Substitutions in a nanobody against a Sphingobacterium phosphopantetheine-binding protein

The target was the phosphopantetheine-binding protein from Sphingobacterium sp. ML3W.

Target sequence: MPDPDEGLLGTGTEYVGARNAVESLLVLIWEEVLGRSGIGIHDNFFDLGGNSLKAMELSLLVRKKIDAKIDLRKLFLHADIESLAAEIDHALWFGKADNVKTDDENKTYISV

Starting nanobody, numbered sequentially along the chain: EVQLVESGGGLVQAGGSLRLSCVASGIPLSKHLNAWYRQPPGNERDWVATIAKEMSDSADSVKGRFTVSRDNAKNTLYLQMNSLEPEDTATYYCWDYRFNIWGQGTLVTVSS

The two are predicted to dock like this:
Amino acid sequence: MPDPDEGLLGTGTEYVGARNAVESLLVLIWEEVLGRSGIGIHDNFFDLGGNSLKAMELSLLVRKKIDAKIDLRKLFLHADIESLAAEIDHALWFGKADNVKTDDENKTYISV
Amino acid sequence: EVQLVESGGGLVQAGGSLRLSCVASGIPLSKHLNAWYRQPPGNERDWVATIAKEMSDSADSVKGRFTVSRDNAKNTLYLQMNSLEPEDTATYYCWDYRFNIWGQGTLVTVSS
Repeated sequence: MPDPDEGLLGTGTEYVGARNAVESLLVLIWEEVLGRSGIGIHDNFFDLGGNSLKAMELSLLVRKKIDAKIDLRKLFLHADIESLAAEIDHALWFGKADNVKTDDENKTYISV
Repeated sequence: EVQLVESGGGLVQAGGSLRLSCVASGIPLSKHLNAWYRQPPGNERDWVATIAKEMSDSADSVKGRFTVSRDNAKNTLYLQMNSLEPEDTATYYCWDYRFNIWGQGTLVTVSS
């Protein structure tokens, strides 16, 4: 007997696991928020049972765990971990989110 | 000064175990996203495992064999590597998200 709800809630998206640290953390956060496992980086948040409330919970956890602010508008446009991780990595490497600040005890921000 | 220093690498036979350490100075690891990456000879650096507060995960290729942990009292990140295979041969690096810094790496060689 197949398990209920397993395998096909994604819109035909093939499973791809996390490939870097930010993606791996986002998988863990999505699993916590959505109450499920086996989330791939191409899965759509809303296809997996996400909604506006859960998207807000996601953004709070991302800010808490990695001190990154996600754009919820982009989440509704490209609702997958790969896209979200790329936005976070891009902001980290190019310094667009913060000037050189140390208001978090050990945070250092590289400005370009 | 912020610094990450890896140790514990060496030569080990296939099926063996090693425990890598990464000692941080200048930052408290308990607040940061940290990860282990590895670079096999002649290849790109690959993600191995991530820890953030109480959450952790590992790459599919090492899942069940490698475990990341952190000792806040010693400000040290660990990678426990079990059931080592020759394909695990690489230089292993620890990484800190907030400072975007790497250690110097510790070489692990797994012989058949």

All structures and binding outcomes here were predicted by computer, and none was measured.

1. The first variant was N100->D in CDR3, where the asparagine rested against target W93. All told, this variant was predicted to bind more weakly, and the starting design remained the incumbent. The aspartate only grazed W93, so in this background a charged group may have suited the aromatic ring less than a neutral amide did.

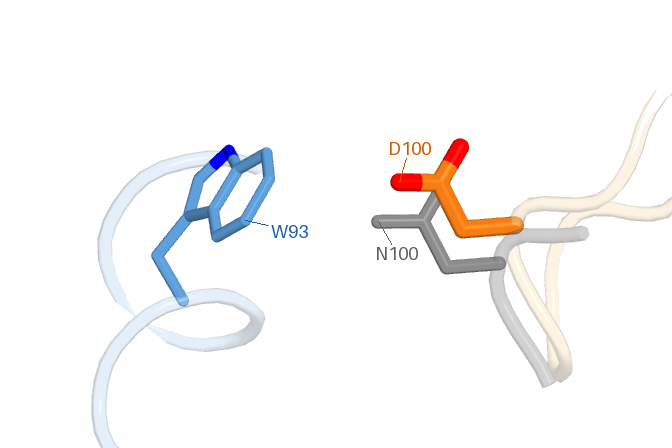
N100->D beside target W93, with the old side chain gray, the new one orange and the target blue. The close-ups each come from a single predicted structure, whose polar contacts are dashed; the text counts only contacts that most of the models share.

2. K53->R changed a CDR2 lysine that just reached target K64 and K65. Under this substitution, predicted affinity hardly moved, and it was not kept. The arginine lay against K65 and binder L33 picked up target V22, but the closeness of two positive charges may have offset the extra packing.

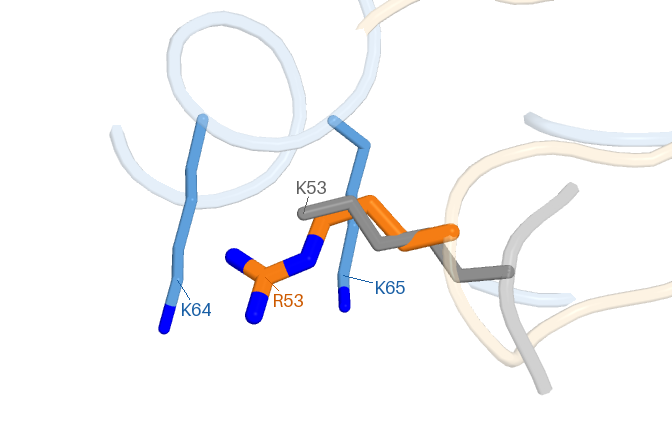
K53->R with target K64 and K65.

3. K53->R + D57->P + N100->D combined both earlier substitutions with one at CDR2 D57, which touched target L28. Predicted binding went up, and this became the incumbent. P57 packed against target S24, L25 and L28, R53 hydrogen-bonded to the backbone of target K64, and D100 formed a salt bridge with target K96. Binder T50 gained target L25, while binder Y37 stopped packing against target A21. Proline plausibly suited the leucine-rich helix better than aspartate, but it was never tried alone, so the gain belonged to the set.

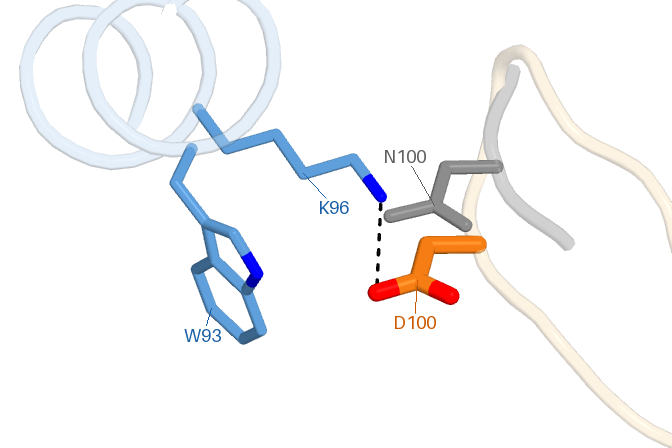
The N100->D part of the variant, with target W93 and K96.

4. H32->R replaced a CDR1 histidine lying against target D67. The prediction was a probable wash, and the incumbent stood. The binder shifted, and the arginine found no lasting partner despite the acidic residue that the histidine had touched.

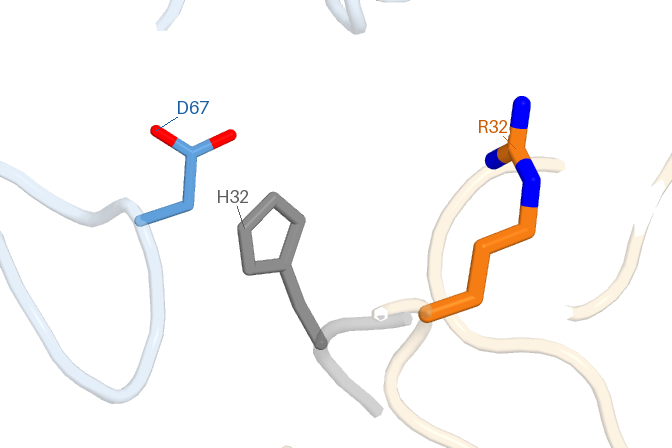
H32->R with target D67.

5. Y97->Q removed a CDR3 aromatic ring that contacted target V22 and L92. All told, the variant bound more strongly in the prediction and became the incumbent. The glutamine kept only L92, and as the binder shifted, its H32 left target D67 and its W47 left target A21. These lost contacts did not explain the gain, though a smaller side chain may have allowed a better overall seating.

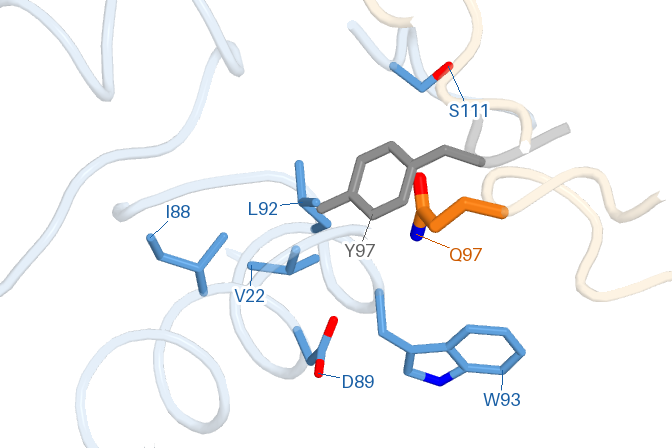
Y97->Q with target residues including V22, L92 and W93.

6. R98->K altered a CDR3 arginine with no stable partner on the target. Under R98->K, computed affinity stayed about level, so arginine was retained. The lysine merely brushed target K96 and N99, consistent with a position that contributed little.

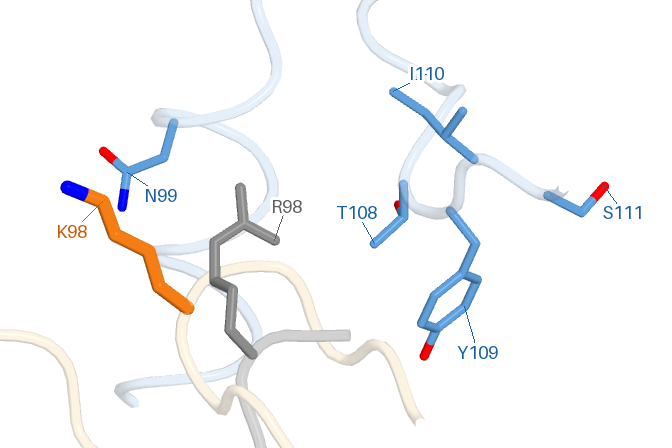
R98->K with target N99 and T108 through S111.

7. R53->H replaced the CDR2 arginine that hydrogen-bonded to the backbone of target K64 and leaned on target K65. Predicted binding stayed put, as did the incumbent. The histidine made only glancing contact with either lysine, which suggested that the arginine's hydrogen bond was worth little here.

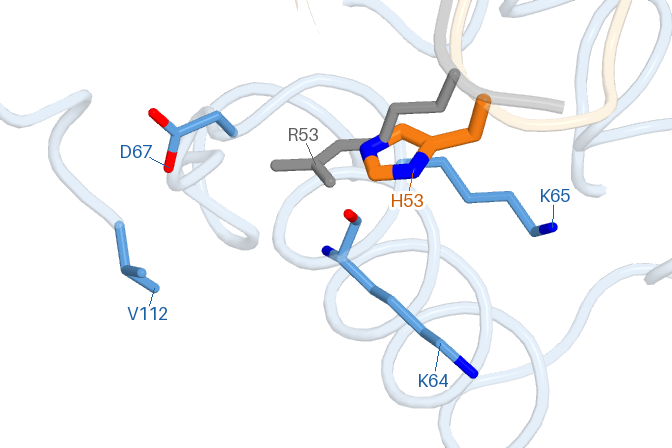
R53->H with target K64, K65, D67 and V112.

8. L33->S + R53->D + R98->V changed all three CDRs. L33 had packed against target L25, R53 had engaged target K64 and K65, and R98 had lacked a steady contact. The computed result was a probable impairment, and the set was dropped. D53 formed a salt bridge with K65, but S33 scarcely reached target L25 and I66, and V98 only skimmed target I110. Losing the leucine's hydrophobic contact was a plausible cause, though it could not be separated from the other changes.

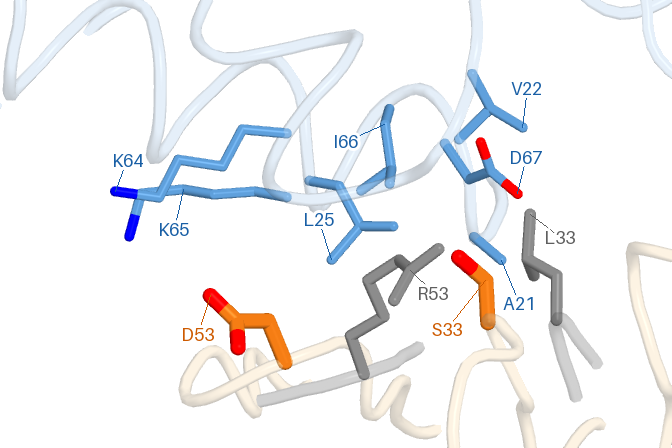
R53->D and L33->S with target residues including L25, K64, K65 and I66.

9. A52->K lengthened a CDR2 side chain that touched only target L25. All told, the A52->K variant was expected to bind more strongly, and it took over as the incumbent. The lysine ran along target L25, K65 and I66 and formed a salt bridge with target D67. Both parts of it probably helped, the hydrocarbon stem covering nonpolar surface and the charged tip reaching the acid beyond.

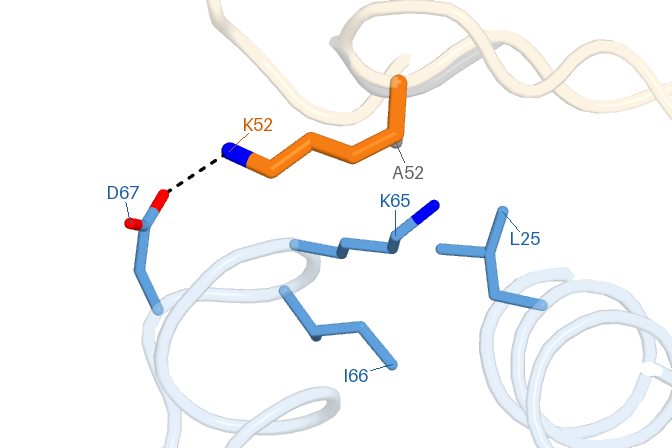
A52->K with target L25, K65, I66 and D67.

10. T50->S + K52->W + M55->V reworked CDR2. T50 had touched target A21 and L25 and hydrogen-bonded to S24, K52 had stretched from target L25 to D67, and M55 had covered target L25, L28 and K65. Under this set, predicted affinity moved sharply downward, and the incumbent held. S50 kept A21 and S24 but lost L25, and V55 kept only L28. W52 touched L25 and K65 and bonded to the K65 backbone, but gave up target I66 and D67. Binder R53 also lost a salt bridge to D67 and binder P57 lost L25, although binder L33 gained A21. Thinner cover on L25 and the missing charge pairs probably both mattered.

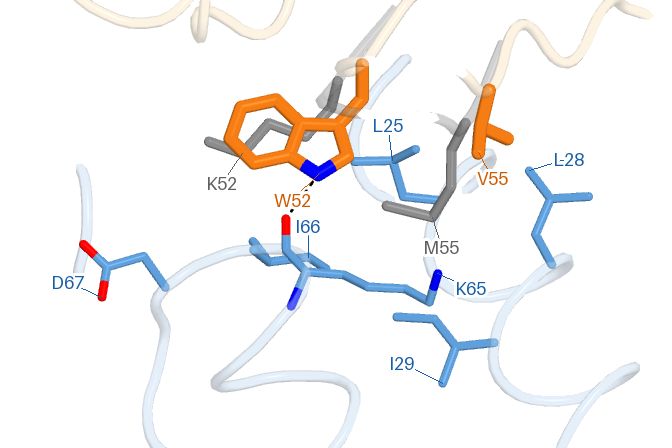
K52->W and M55->V with target residues including L25, L28, K65 and D67.

11. R98->F put an aromatic ring in place of the unengaged CDR3 arginine. Modelled binding stayed about where it was, and the substitution was not carried forward. F98 lay against target K101 and T102, with a backbone hydrogen bond to K101. Binder F99 gained target Y109, while binder D100 lost target W93. The new contacts with the target's C-terminal stretch apparently brought no net benefit.

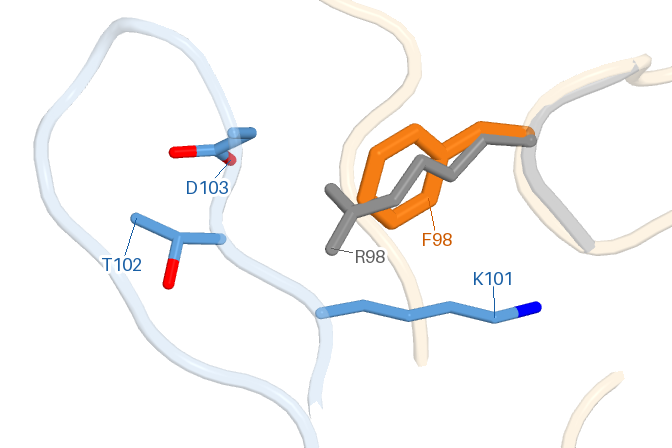
R98->F with target K101, T102 and D103, the old binder laid onto the new pose.

12. P28->T + R98->E + D100->N changed a CDR1 proline and a CDR3 arginine, neither in steady contact, plus the aspartate resting on target W93. This was predicted to be a probable wash, leaving the incumbent in place. T28 remained unengaged, E98 made a backbone hydrogen bond to target K96, and N100 just reached W93. That even a charge reversal passed at position 98 suggested a peripheral role.

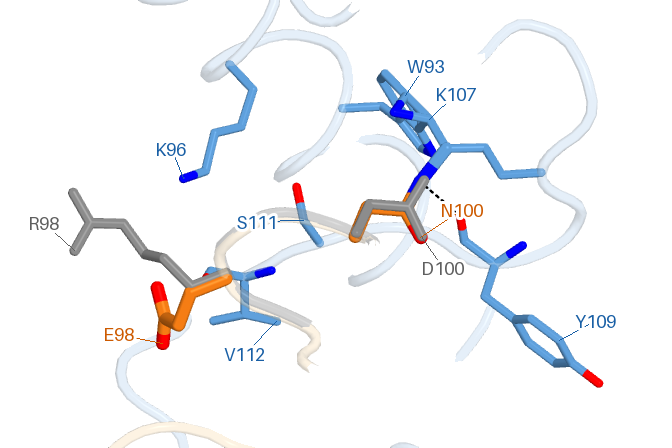
R98->E and D100->N with target residues including W93 and K96, the old binder laid onto the new pose.

13. T50->I replaced the CDR2 threonine that sat against target A21 and L25 and hydrogen-bonded to target S24. All told, the variant was predicted to bind far more weakly and was discarded. It could not be placed reliably on the target, so no new contacts could be read. Isoleucine is branched like threonine but larger and without a hydroxyl, so it probably both removed the hydrogen bond and crowded the helix.

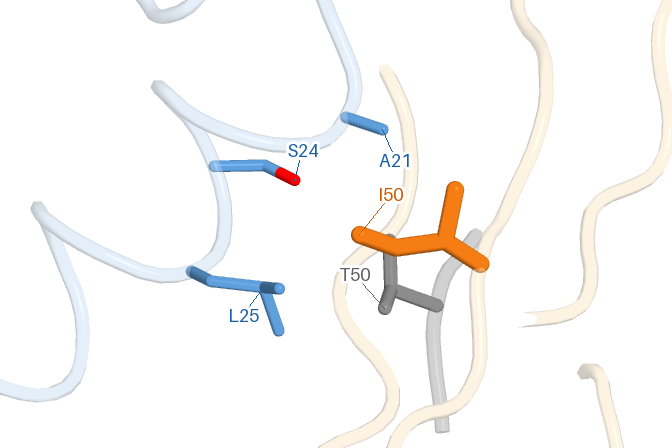
T50->I with target A21, S24 and L25.

14. D100->N alone restored the original CDR3 residue where aspartate touched target W93. Under D100->N, expected affinity did not appreciably move, and aspartate stayed. The asparagine also rested on W93, and binder R53 gained a hydrogen bond to the backbone of target K65. The preference for asparagine in the first variant thus seemed to depend on the rest of the design.

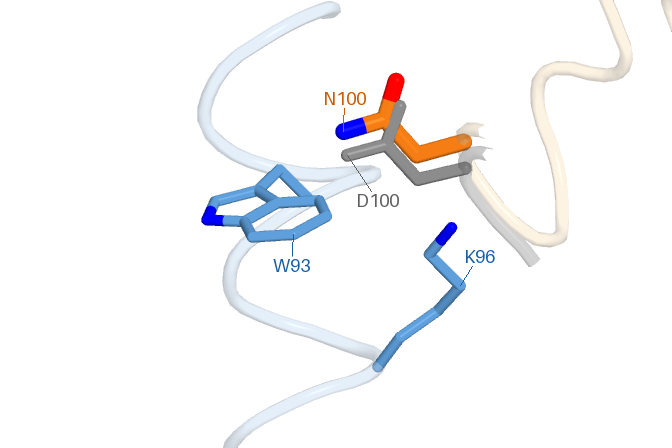
D100->N with target W93 and K96.

15. L33->Q + T50->P + Q97->L changed the CDR1 contact with target L25, the CDR2 contact with target A21, S24 and L25, and the CDR3 contact with target L92. Predicted binding went down steeply, and none of these was kept. No dependable bound arrangement emerged. Proline removed the hydroxyl at position 50 and may have distorted the strand, while glutamine made position 33 polar, but the blame could not be apportioned.

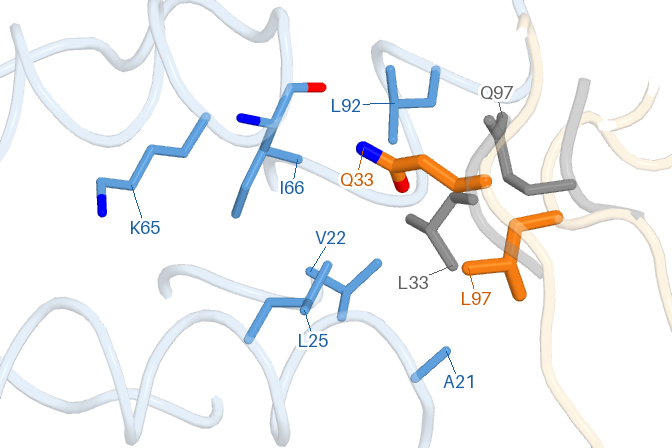
L33->Q and Q97->L with target residues including L25, I66 and L92, the variant laid onto the incumbent's pose.

16. T50->I + K52->A + P57->M replaced three CDR2 residues that all touched target L25, with T50 also bonded to target S24, K52 paired with target D67 and P57 against target S24 and L28. The prediction was a probable impairment, and a large one, so the incumbent stood. The binder again had no trustworthy placement. T50->I had been very damaging alone and may have sufficed here, so little could be learned about methionine at position 57.

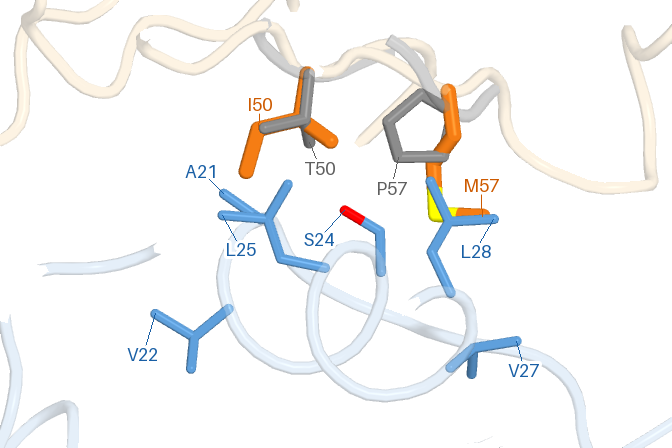
P57->M and T50->I with target residues including A21, S24, L25 and L28, the variant laid onto the incumbent's pose.

The best design overall was variant 9, which carried A52->K + K53->R + D57->P + Y97->Q + N100->D. It was predicted to bind far better than the start, with a confidently modelled interface.

Final sequence: EVQLVESGGGLVQAGGSLRLSCVASGIPLSKHLNAWYRQPPGNERDWVATIKREMSPSADSVKGRFTVSRDNAKNTLYLQMNSLEPEDTATYYCWDQRFDIWGQGTLVTVSS

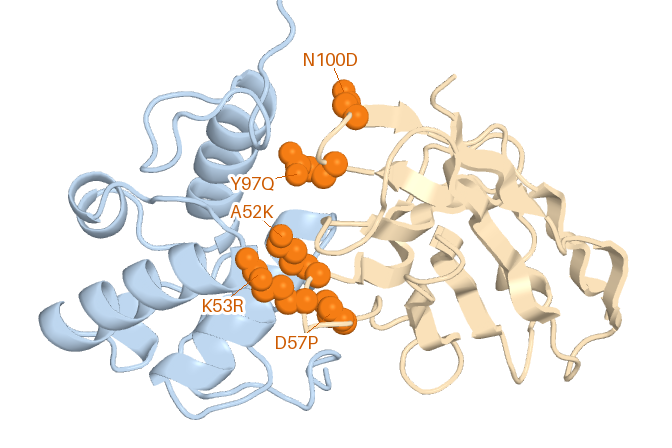
The final complex, with the target pale blue, the binder pale orange and the side chains that differ from the start as orange spheres.

The predictions favored a binder that covered the target helix at A21, S24, L25 and L28, mainly with CDR2. Binder position 50 did best as threonine, small and able to hydrogen-bond to S24. Nonpolar binder residues L33, M55 and P57 surrounded target L25, although these positions were changed only in combinations. Binder Y37, W47 and W95 met the start of the helix and the loop before it, but were never varied.

The clearest single predicted gains came from lysine at binder position 52, long enough to cross target L25 and I66 and pair with D67, and from glutamine in place of tyrosine at 97, beside target L92. Single changes at binder positions 32, 53 and 98 made little difference, and position 100 eventually accepted either aspartate or asparagine. What the predictions argued against was a bulkier side chain without a hydroxyl at 50, and combinations that thinned the packing on target L25 or gave up the salt bridges to target D67.